The starting design is a 93-residue minibinder that lays its first strand alongside a strand of the target, ribose-phosphate pyrophosphokinase 1, pairing with it through backbone hydrogen bonds. Its first helix rests against neighbouring target loops, while later strands and loops meet target helices.

Target sequence: MSRAPISAKLVANMLSVSGADHIITMDLHASQIQGFFDIPVDNLYAEPAVLKWIKENIAEWKNCIIVSPDAGGAKRVTSIADRLNVDFALIHKERKKANEVDRMVLVGDVTDRVAILVDDMADTCGTVCHAADKLISAGATKVYAILTHGIFSGPAISRINNACFEAVVVTNTIPQEEKMKHCSKIQVIDISMILAEAIRRTHNGESVSYLFSHVPL

Starting binder sequence: GPRIKRYVVLIELTISDDDAKEVFRSYVVANAPNIYAISIIDKPDEKIYTVSYIKDGIPTRVVVKRLGNEPDEEGRYNYSVLIILDSADNYFQ

The two are predicted to dock like this:
């Protein structure tokens, strides 16, 4: 532990100096990072809200396949696919030599399925839009993207508007109202209710464990 | 008067400096009518963007801060987004 994560120590120190009484996190990764905090920390996850949105908004969700736009997202998509009892697939970029275009390799069969791309964030949306094209070409009937954090910088909005998405679904961890005015494909999962309920339970000394796997009623 | 409790929502992002500015801009635009303070530190070795506003009667401050100066091979840095809420004890009861 001589090289404890510097960013975790920096964040813990900032929170201690700020006088925080309670910390609420969204998808905080390492349990070691939690050990740096001297005050109560509640970890929440976007996955329950994502699962709810899929079941409520995609009528054919039992005929869907959960797709990661890169191999690094395999754990995230397998967790969601397991919870829905559906298949998953992965897309991997294959690097070509100079002056050749990188290509995407799909591992999994999306034929005649609703493909749901899932990722933690999108900035300029080049990769996610390219992945959507690949999935349609591979026989998917519809493509959705579900992202935790929508940064949507640079050409992102133009790319989404021109891409073959049924919807691009995003939480409002980052405000989305302005971008929605320019992109009707963006739909928002409102996580403020999850955060408000976690704060209420913490404030009143109630357990927040229900929120680890469920959205509030 | 009632005690003030400070709740902090922590969001971790691995993003470029330009994306961090877009994240900050999104908070500024969304809360513009109610902003009472903005502070910007934008140096090569220190990035801290802060906006303070009132939302639904709750004083709120968003801090977008770069954690360290070492980018990954894609030019991305670890950033924290802190959403700091100062609420009276009885507001959530």
């Amino acid at each position: 532990m001589s090289r404890a994560p510097i960013s975790a120590k920096l964040v813990a120190n900032m929170l201690s100096v700020s006088g925080a009484d309670h910390i609420i996190t969204m998808d905080l990764h390492a349990s070691q990072i939690q050990g740096f905090f001297d005050i109560p920390v509640d970890n929440l996850y976007a996955e329950p809200a994502v699962l709810k949105w899929i079941k409520e908004n995609i009528a054919e969700w039992k005929n869907c396949i959960i797709v990661s736009p890169d191999a690094g997202g395999a754990k995230r998509v397998t967790s969601i696919a397991d919870r829905l009892n559906v298949d998953f697939a992965l897309i991997h970029k294959e690097r070509k030599k100079a002056n050749e275009v990188d290509r995407m390799v799909l591992v999994g069969d999306v034929t005649d399925r609703v493909a749901i791309l899932v990722d933690d964030m999108a900035d300029t949306c080049g990769t996610v839009c390219h992945a959507a094209d690949k999935l349609i070409s591979a026989g998917a009937t519809k493509v959705y993207a579900i992202l935790t954090h929508g940064i949507f910088s640079g050409p992102a909005i133009s790319r989404i508007n021109n891409a073959c998405f049924e919807a691009v679904v995003v939480t409002n961890t980052i405000p989305q109202e302005e971008k929605m005015k320019h992109c009707s494909k963006i739909q928002v999962i409102d996580i403020s209710m999850i955060l408000a309920e976690a704060i209420r339970r913490t404030h009143n000394g109630e357990s927040v464990s229900y929120l680890f796997s469920h959205v509030p009623l | 008067g009632p005690r003030i409790k400070r709740y902090v929502v922590l969001i971790e992002l691995t993003i470029s400096d330009d994306d961090a500015k877009e994240v900050f801009r999104s908070y500024v635009v969304a809360n513009a009518p109610n902003i009472y303070a903005i502070s910007i530190i934008d140096k090569p070795d220190e990035k801290i963007y802060t906006v303070s506003y009132i939302k639904d009667g709750i004083p709120t401050r968003v801090v977008v801060k770069r954690l360290g100066n070492e980018p990954d091979e894609e030019g991305r840095y670890n950033y924290s987004v802190l959403i700091i809420l100062d609420s009276a004890d009885n507001y959530f009861q």

All structures and effects here are computed, not measured, and come from comparing predicted interfaces. Each step alters the current lead, initially the starting design, and its swaps are carried forward only if the variant ranks higher.

Step 1 makes the swap E22M in the binder's first helix, where the glutamate lies against target I151 and S153 and forms a salt bridge with target K179. Relative to the current lead, E22M gives a poorer predicted binder. The methionine finds no lasting partner, which suggests that the charge pair helps hold this part of the helix.

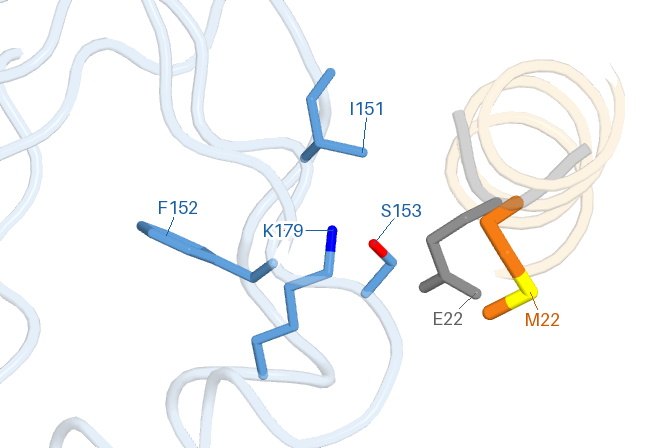
E22M near target I151, F152, S153 and K179, with the old side chain gray, the new one orange and target residues blue. Here and below, any dashes link polar atoms that lie close in one sampled model; a bond that most other predictions lack is treated as absent in the text.

Step 2 combines R6I and L82M. On the first strand, R6 hydrogen-bonds to the backbone of target S18 and touches target A20; on the fifth, L82 meets target M14 and L15. The variant's predicted affinity matches that of the current lead. I6 keeps the strand pairing and rests on target G19 and A20, while M82 retains the leucine's partners, so both seem adequate substitutes.

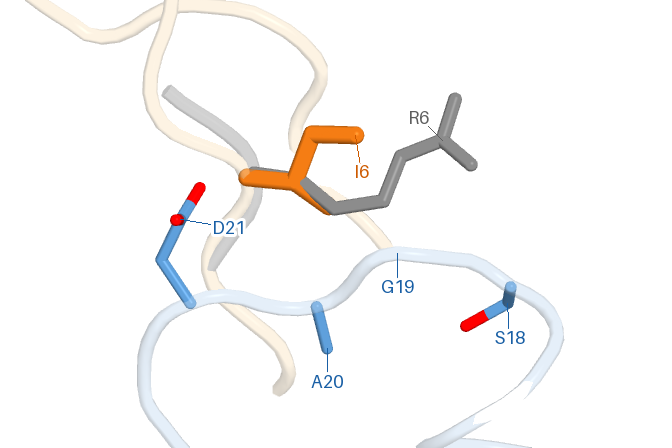
R6I beside target S18, G19, A20 and D21.

Step 3 pairs V8N with S80I. V8, in the paired strand, sits against target L15 and A20, and S80, on the fifth strand, only grazes target V11 and M14. This variant's modelled binding is far weaker than that of the current lead. N8 adds a hydrogen bond to target S18, and I80 settles onto target V11 and M14, but R6 loses its backbone pairing with target H22. A polar amide may be costly in this hydrophobic spot, though neither swap is tested alone.

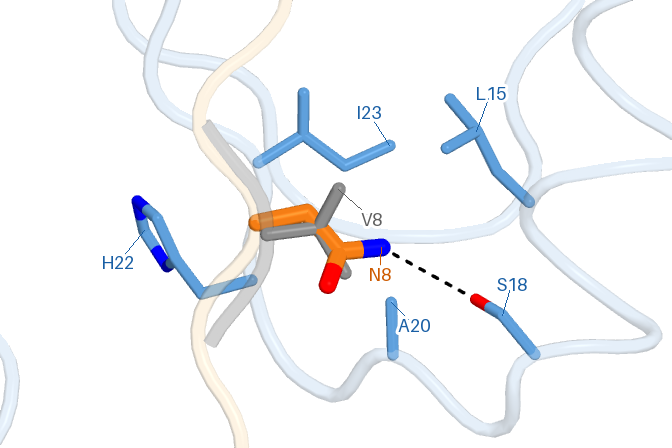
V8N among target L15, S18, A20, H22 and I23.

Step 4 changes two binder loop residues, with L67D and F92H. L67 touches target S7 and V11, and F92 touches target I199 and H203. The variant is expected to bind less avidly than the current lead. Neither new side chain stays in contact, so the likely cost is lost hydrophobic cover on the target's helices, at one site or both.

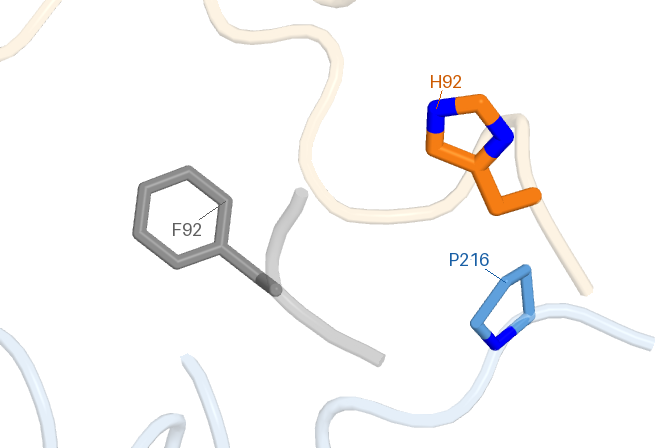
F92H with target P216, the old binder laid onto the new pose.

Step 5 introduces L10Y and Y27Q. L10, in the paired strand, nestles among target V11, T25 and L28; Y27, in the helix, lies on target P175 and hydrogen-bonds to the backbone of target T173. Predicted affinity after these swaps stands far below that of the current lead. The binder cannot be placed reliably, so there are no new contacts to interpret. Tyrosine may crowd the leucine's site, or glutamine may fail to replace the aromatic ring.

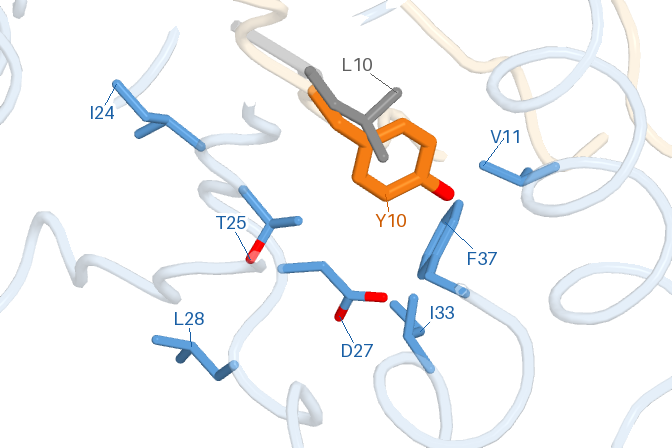
L10Y with target V11, I24, T25, D27, L28, I33 and F37.

Step 6 makes V8L and T14I in the first strand, where V8 meets target L15 and A20 and T14 just brushes target M121. With these swaps, the modelled complex holds about as well as before. L8 also reaches target I23, I14 remains peripheral, and binder R76 loses its salt bridge to target D123. Position 8 apparently has room for a slightly larger hydrophobic residue.

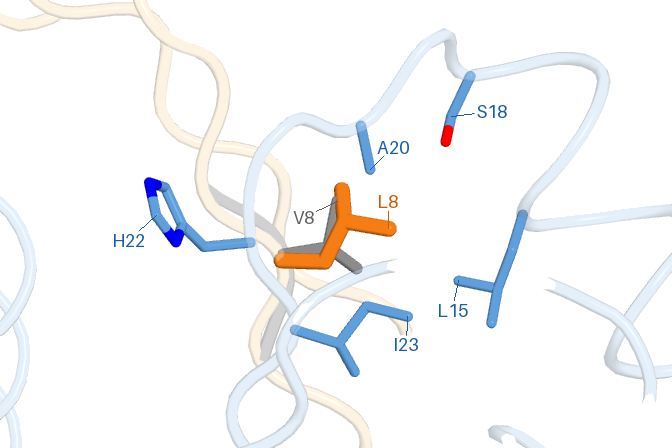
V8L among target L15, S18, A20, H22 and I23.

Step 7 joins V23A to N78L. The helix residue V23 fits against target I151 and I174, while N78, on the fifth strand, hardly reaches target S7. Relative to the current lead, the pair makes a far poorer predicted binder. No dependable pose emerges. Alanine plausibly leaves a gap beside the two target isoleucines, but N78L may share the blame.

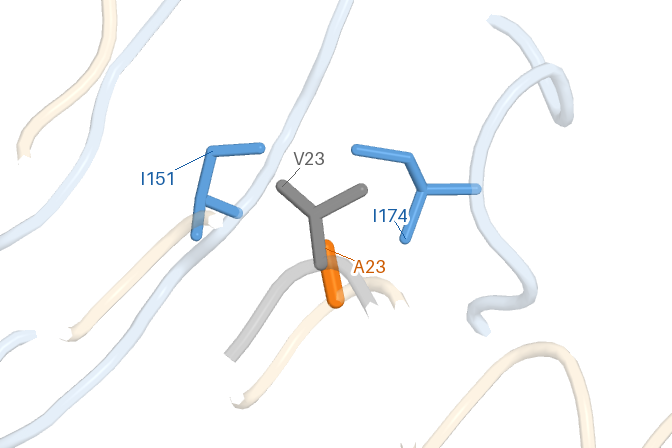
V23A facing target I151 and I174.

Step 8 applies K5Y and R6N early in the first strand. K5 lies against target D21 and H203, and R6 bonds to target S18 while pairing with target D21 and H22. Binding of this variant is computed to be much weaker than that of the current lead. Its placement is uncertain, leaving no contacts to explain the drop. One possibility is that asparagine, a poor strand former, loosens the pairing.

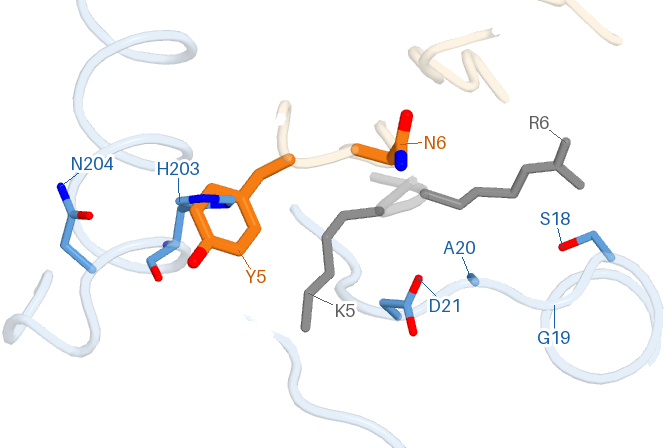
R6N and K5Y, laid onto the earlier design's pose, with target S18, G19, A20, D21, H203 and N204.

Step 9 combines I11P with L67D. I11, in the first strand, contacts target H149 and T173, and the loop residue L67 covers target S7 and V11. The variant is predicted to bind far less avidly than the current lead. It has no well-defined position on the target. Proline lacks a backbone NH and probably distorts the strand, adding to any cost of L67D, which also appears in the weaker variant of step 4.

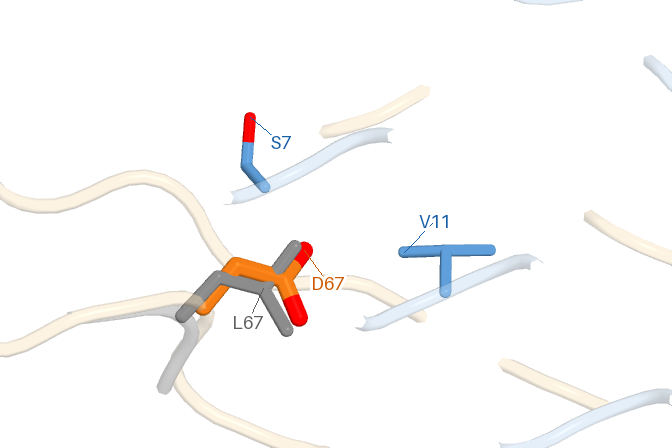
L67D, laid onto the earlier design's pose, with target S7 and V11.

Step 10 makes R6V alone, replacing the arginine that bonds to the backbone of target S18. Computed affinity after R6V stands level with that of the current lead. Like isoleucine, valine touches target G19 and A20 and preserves the backbone pairing. That pairing therefore seems to matter more here than the arginine's charge or side-chain hydrogen bond.

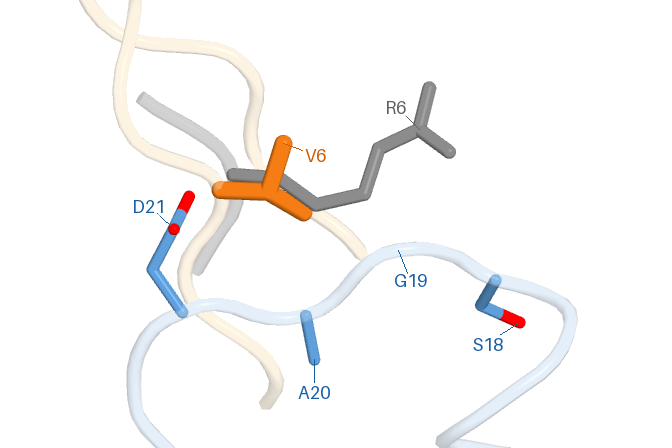
R6V beside target S18, G19, A20 and D21.

Step 11 places V29P in the helix, where the valine leans on target E178. Owing to V29P, the modelled complex weakens. The proline makes no consistent contact, binder R25 loses its salt bridge to target E178, and E22 slips off target I151. These losses along the helix suggest that proline disturbs its shape.

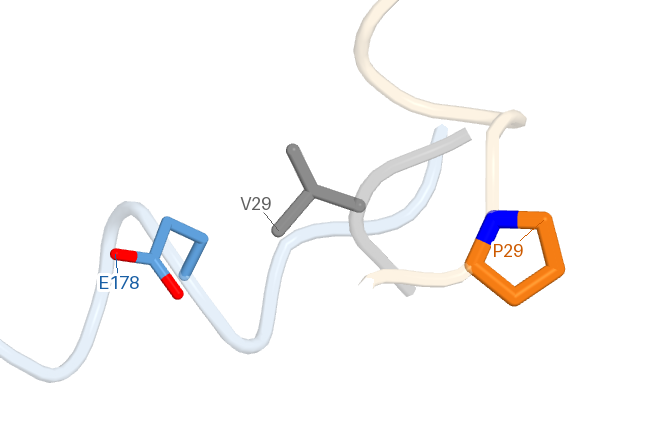
V29P next to target E178.

Step 12 brings together T14Q and D89A. T14 skims target M121, while the loop residue D89 rests against target H203 and hydrogen-bonds to it through the binder's backbone. With both swaps, the complex is predicted to strengthen, and this variant becomes the current lead. Q14 stays marginal and A89 keeps the backbone bond. The contacts do not explain the gain or assign it to either swap.

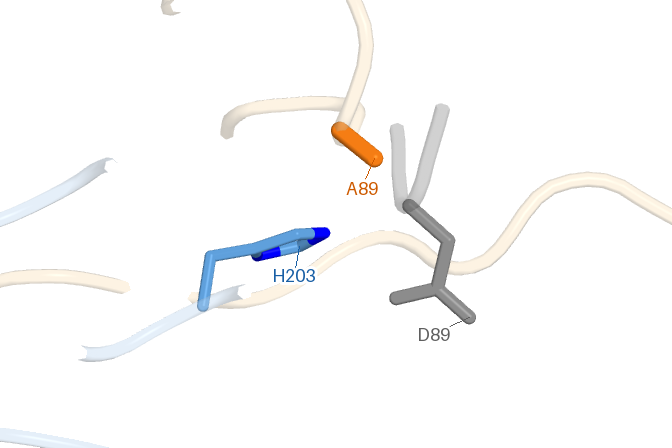
D89A next to target H203.

Step 13 adds I11F and A30K. In the current lead, the strand residue I11 touches target T173 and the helix residue A30 touches target P175. Relative to that lead, the swaps yield a poorer predicted binder. F11 reaches target H149 and K30 forms a salt bridge with target E177, but E22 leaves target I151 and V29 leaves target E178. The new charge pair may come at the expense of how the helix sits.

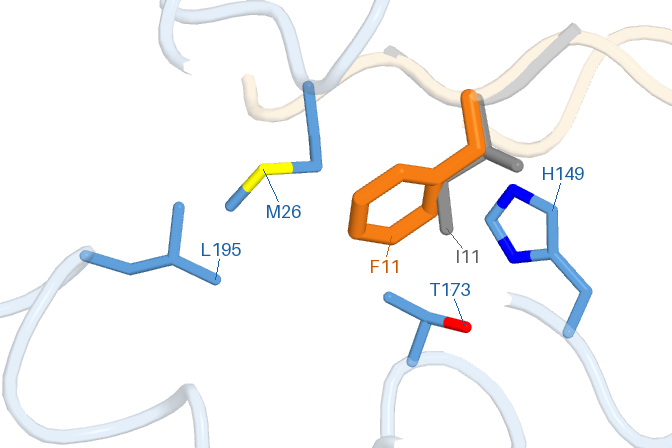
I11F with target M26, H149, T173 and L195.

Step 14 takes I11F by itself, again replacing the isoleucine that touches target T173. Predicted affinity increases over the current lead, and the swap is kept. The ring spans target H149, T173 and I174, probably filling this site more completely, and binder L10 gains contact with target L28. The comparison points to A30K as the liability in step 13.

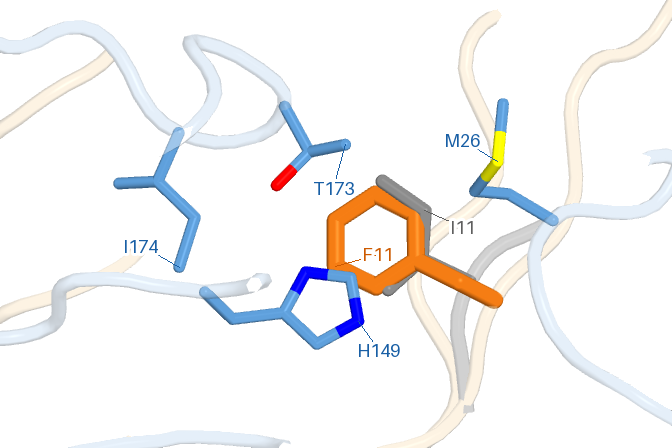
I11F with target M26, H149, T173 and I174.

Step 15 makes D19S and S87I. In the helix, D19 touches target I151 and hydrogen-bonds to target S153, close to the like-charged target D123; S87, on the fifth strand, has no regular partner. This variant's modelled binding is stronger than that of the current lead, and both swaps are kept. S19 hydrogen-bonds to target D123 and S153, I87 lies against target H203, and binder Y7 and A88 gain hydrogen bonds to that histidine. Relief of charge repulsion and added packing could each contribute.

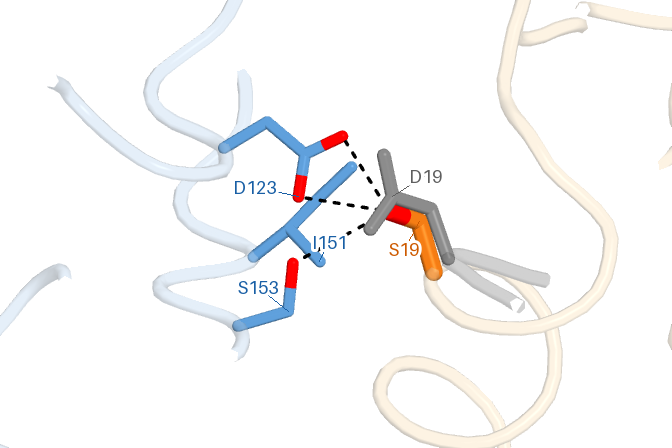
D19S with target D123, I151 and S153.

The best design overall carries F11, Q14, S19, I87 and A89 from the three retained steps. It ranks far above the start, and its interface is predicted with confidence.

Final binder sequence: GPRIKRYVVLFELQISDDSAKEVFRSYVVANAPNIYAISIIDKPDEKIYTVSYIKDGIPTRVVVKRLGNEPDEEGRYNYSVLIILDIAANYFQ

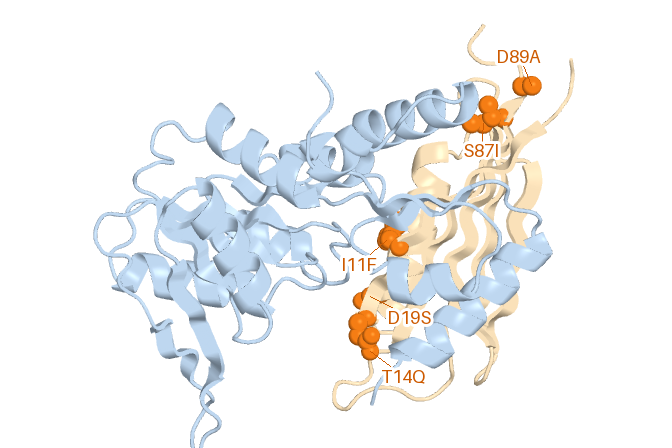
The final complex, with the target pale blue, the binder pale orange and side chains that differ from the start as orange spheres.

The predictions favor a binder whose first strand pairs with the target from D21 to M26. Binder position 6 accepts arginine, valine or isoleucine, position 8 suits valine or leucine, position 10 retains leucine, and position 11 does better with phenylalanine than isoleucine. In the binder's helix, the favored pattern is a small neutral hydrogen-bonding residue at 19, glutamate at 22 facing target K179, hydrophobic V23, aromatic Y27 and a small residue at 30. Hydrophobic side chains at 67, 82, 87 and 92 cover the target's helices, and Q14 with A89 helps for reasons that remain unclear.

The clearest things to avoid are losing the salt bridge at 22, proline at 29 and lysine at 30. Paired swaps also argue, less directly, against proline in the first strand, asparagine at 6 or 8, an acid beside target D123 and polar replacements for the hydrophobic loop contacts.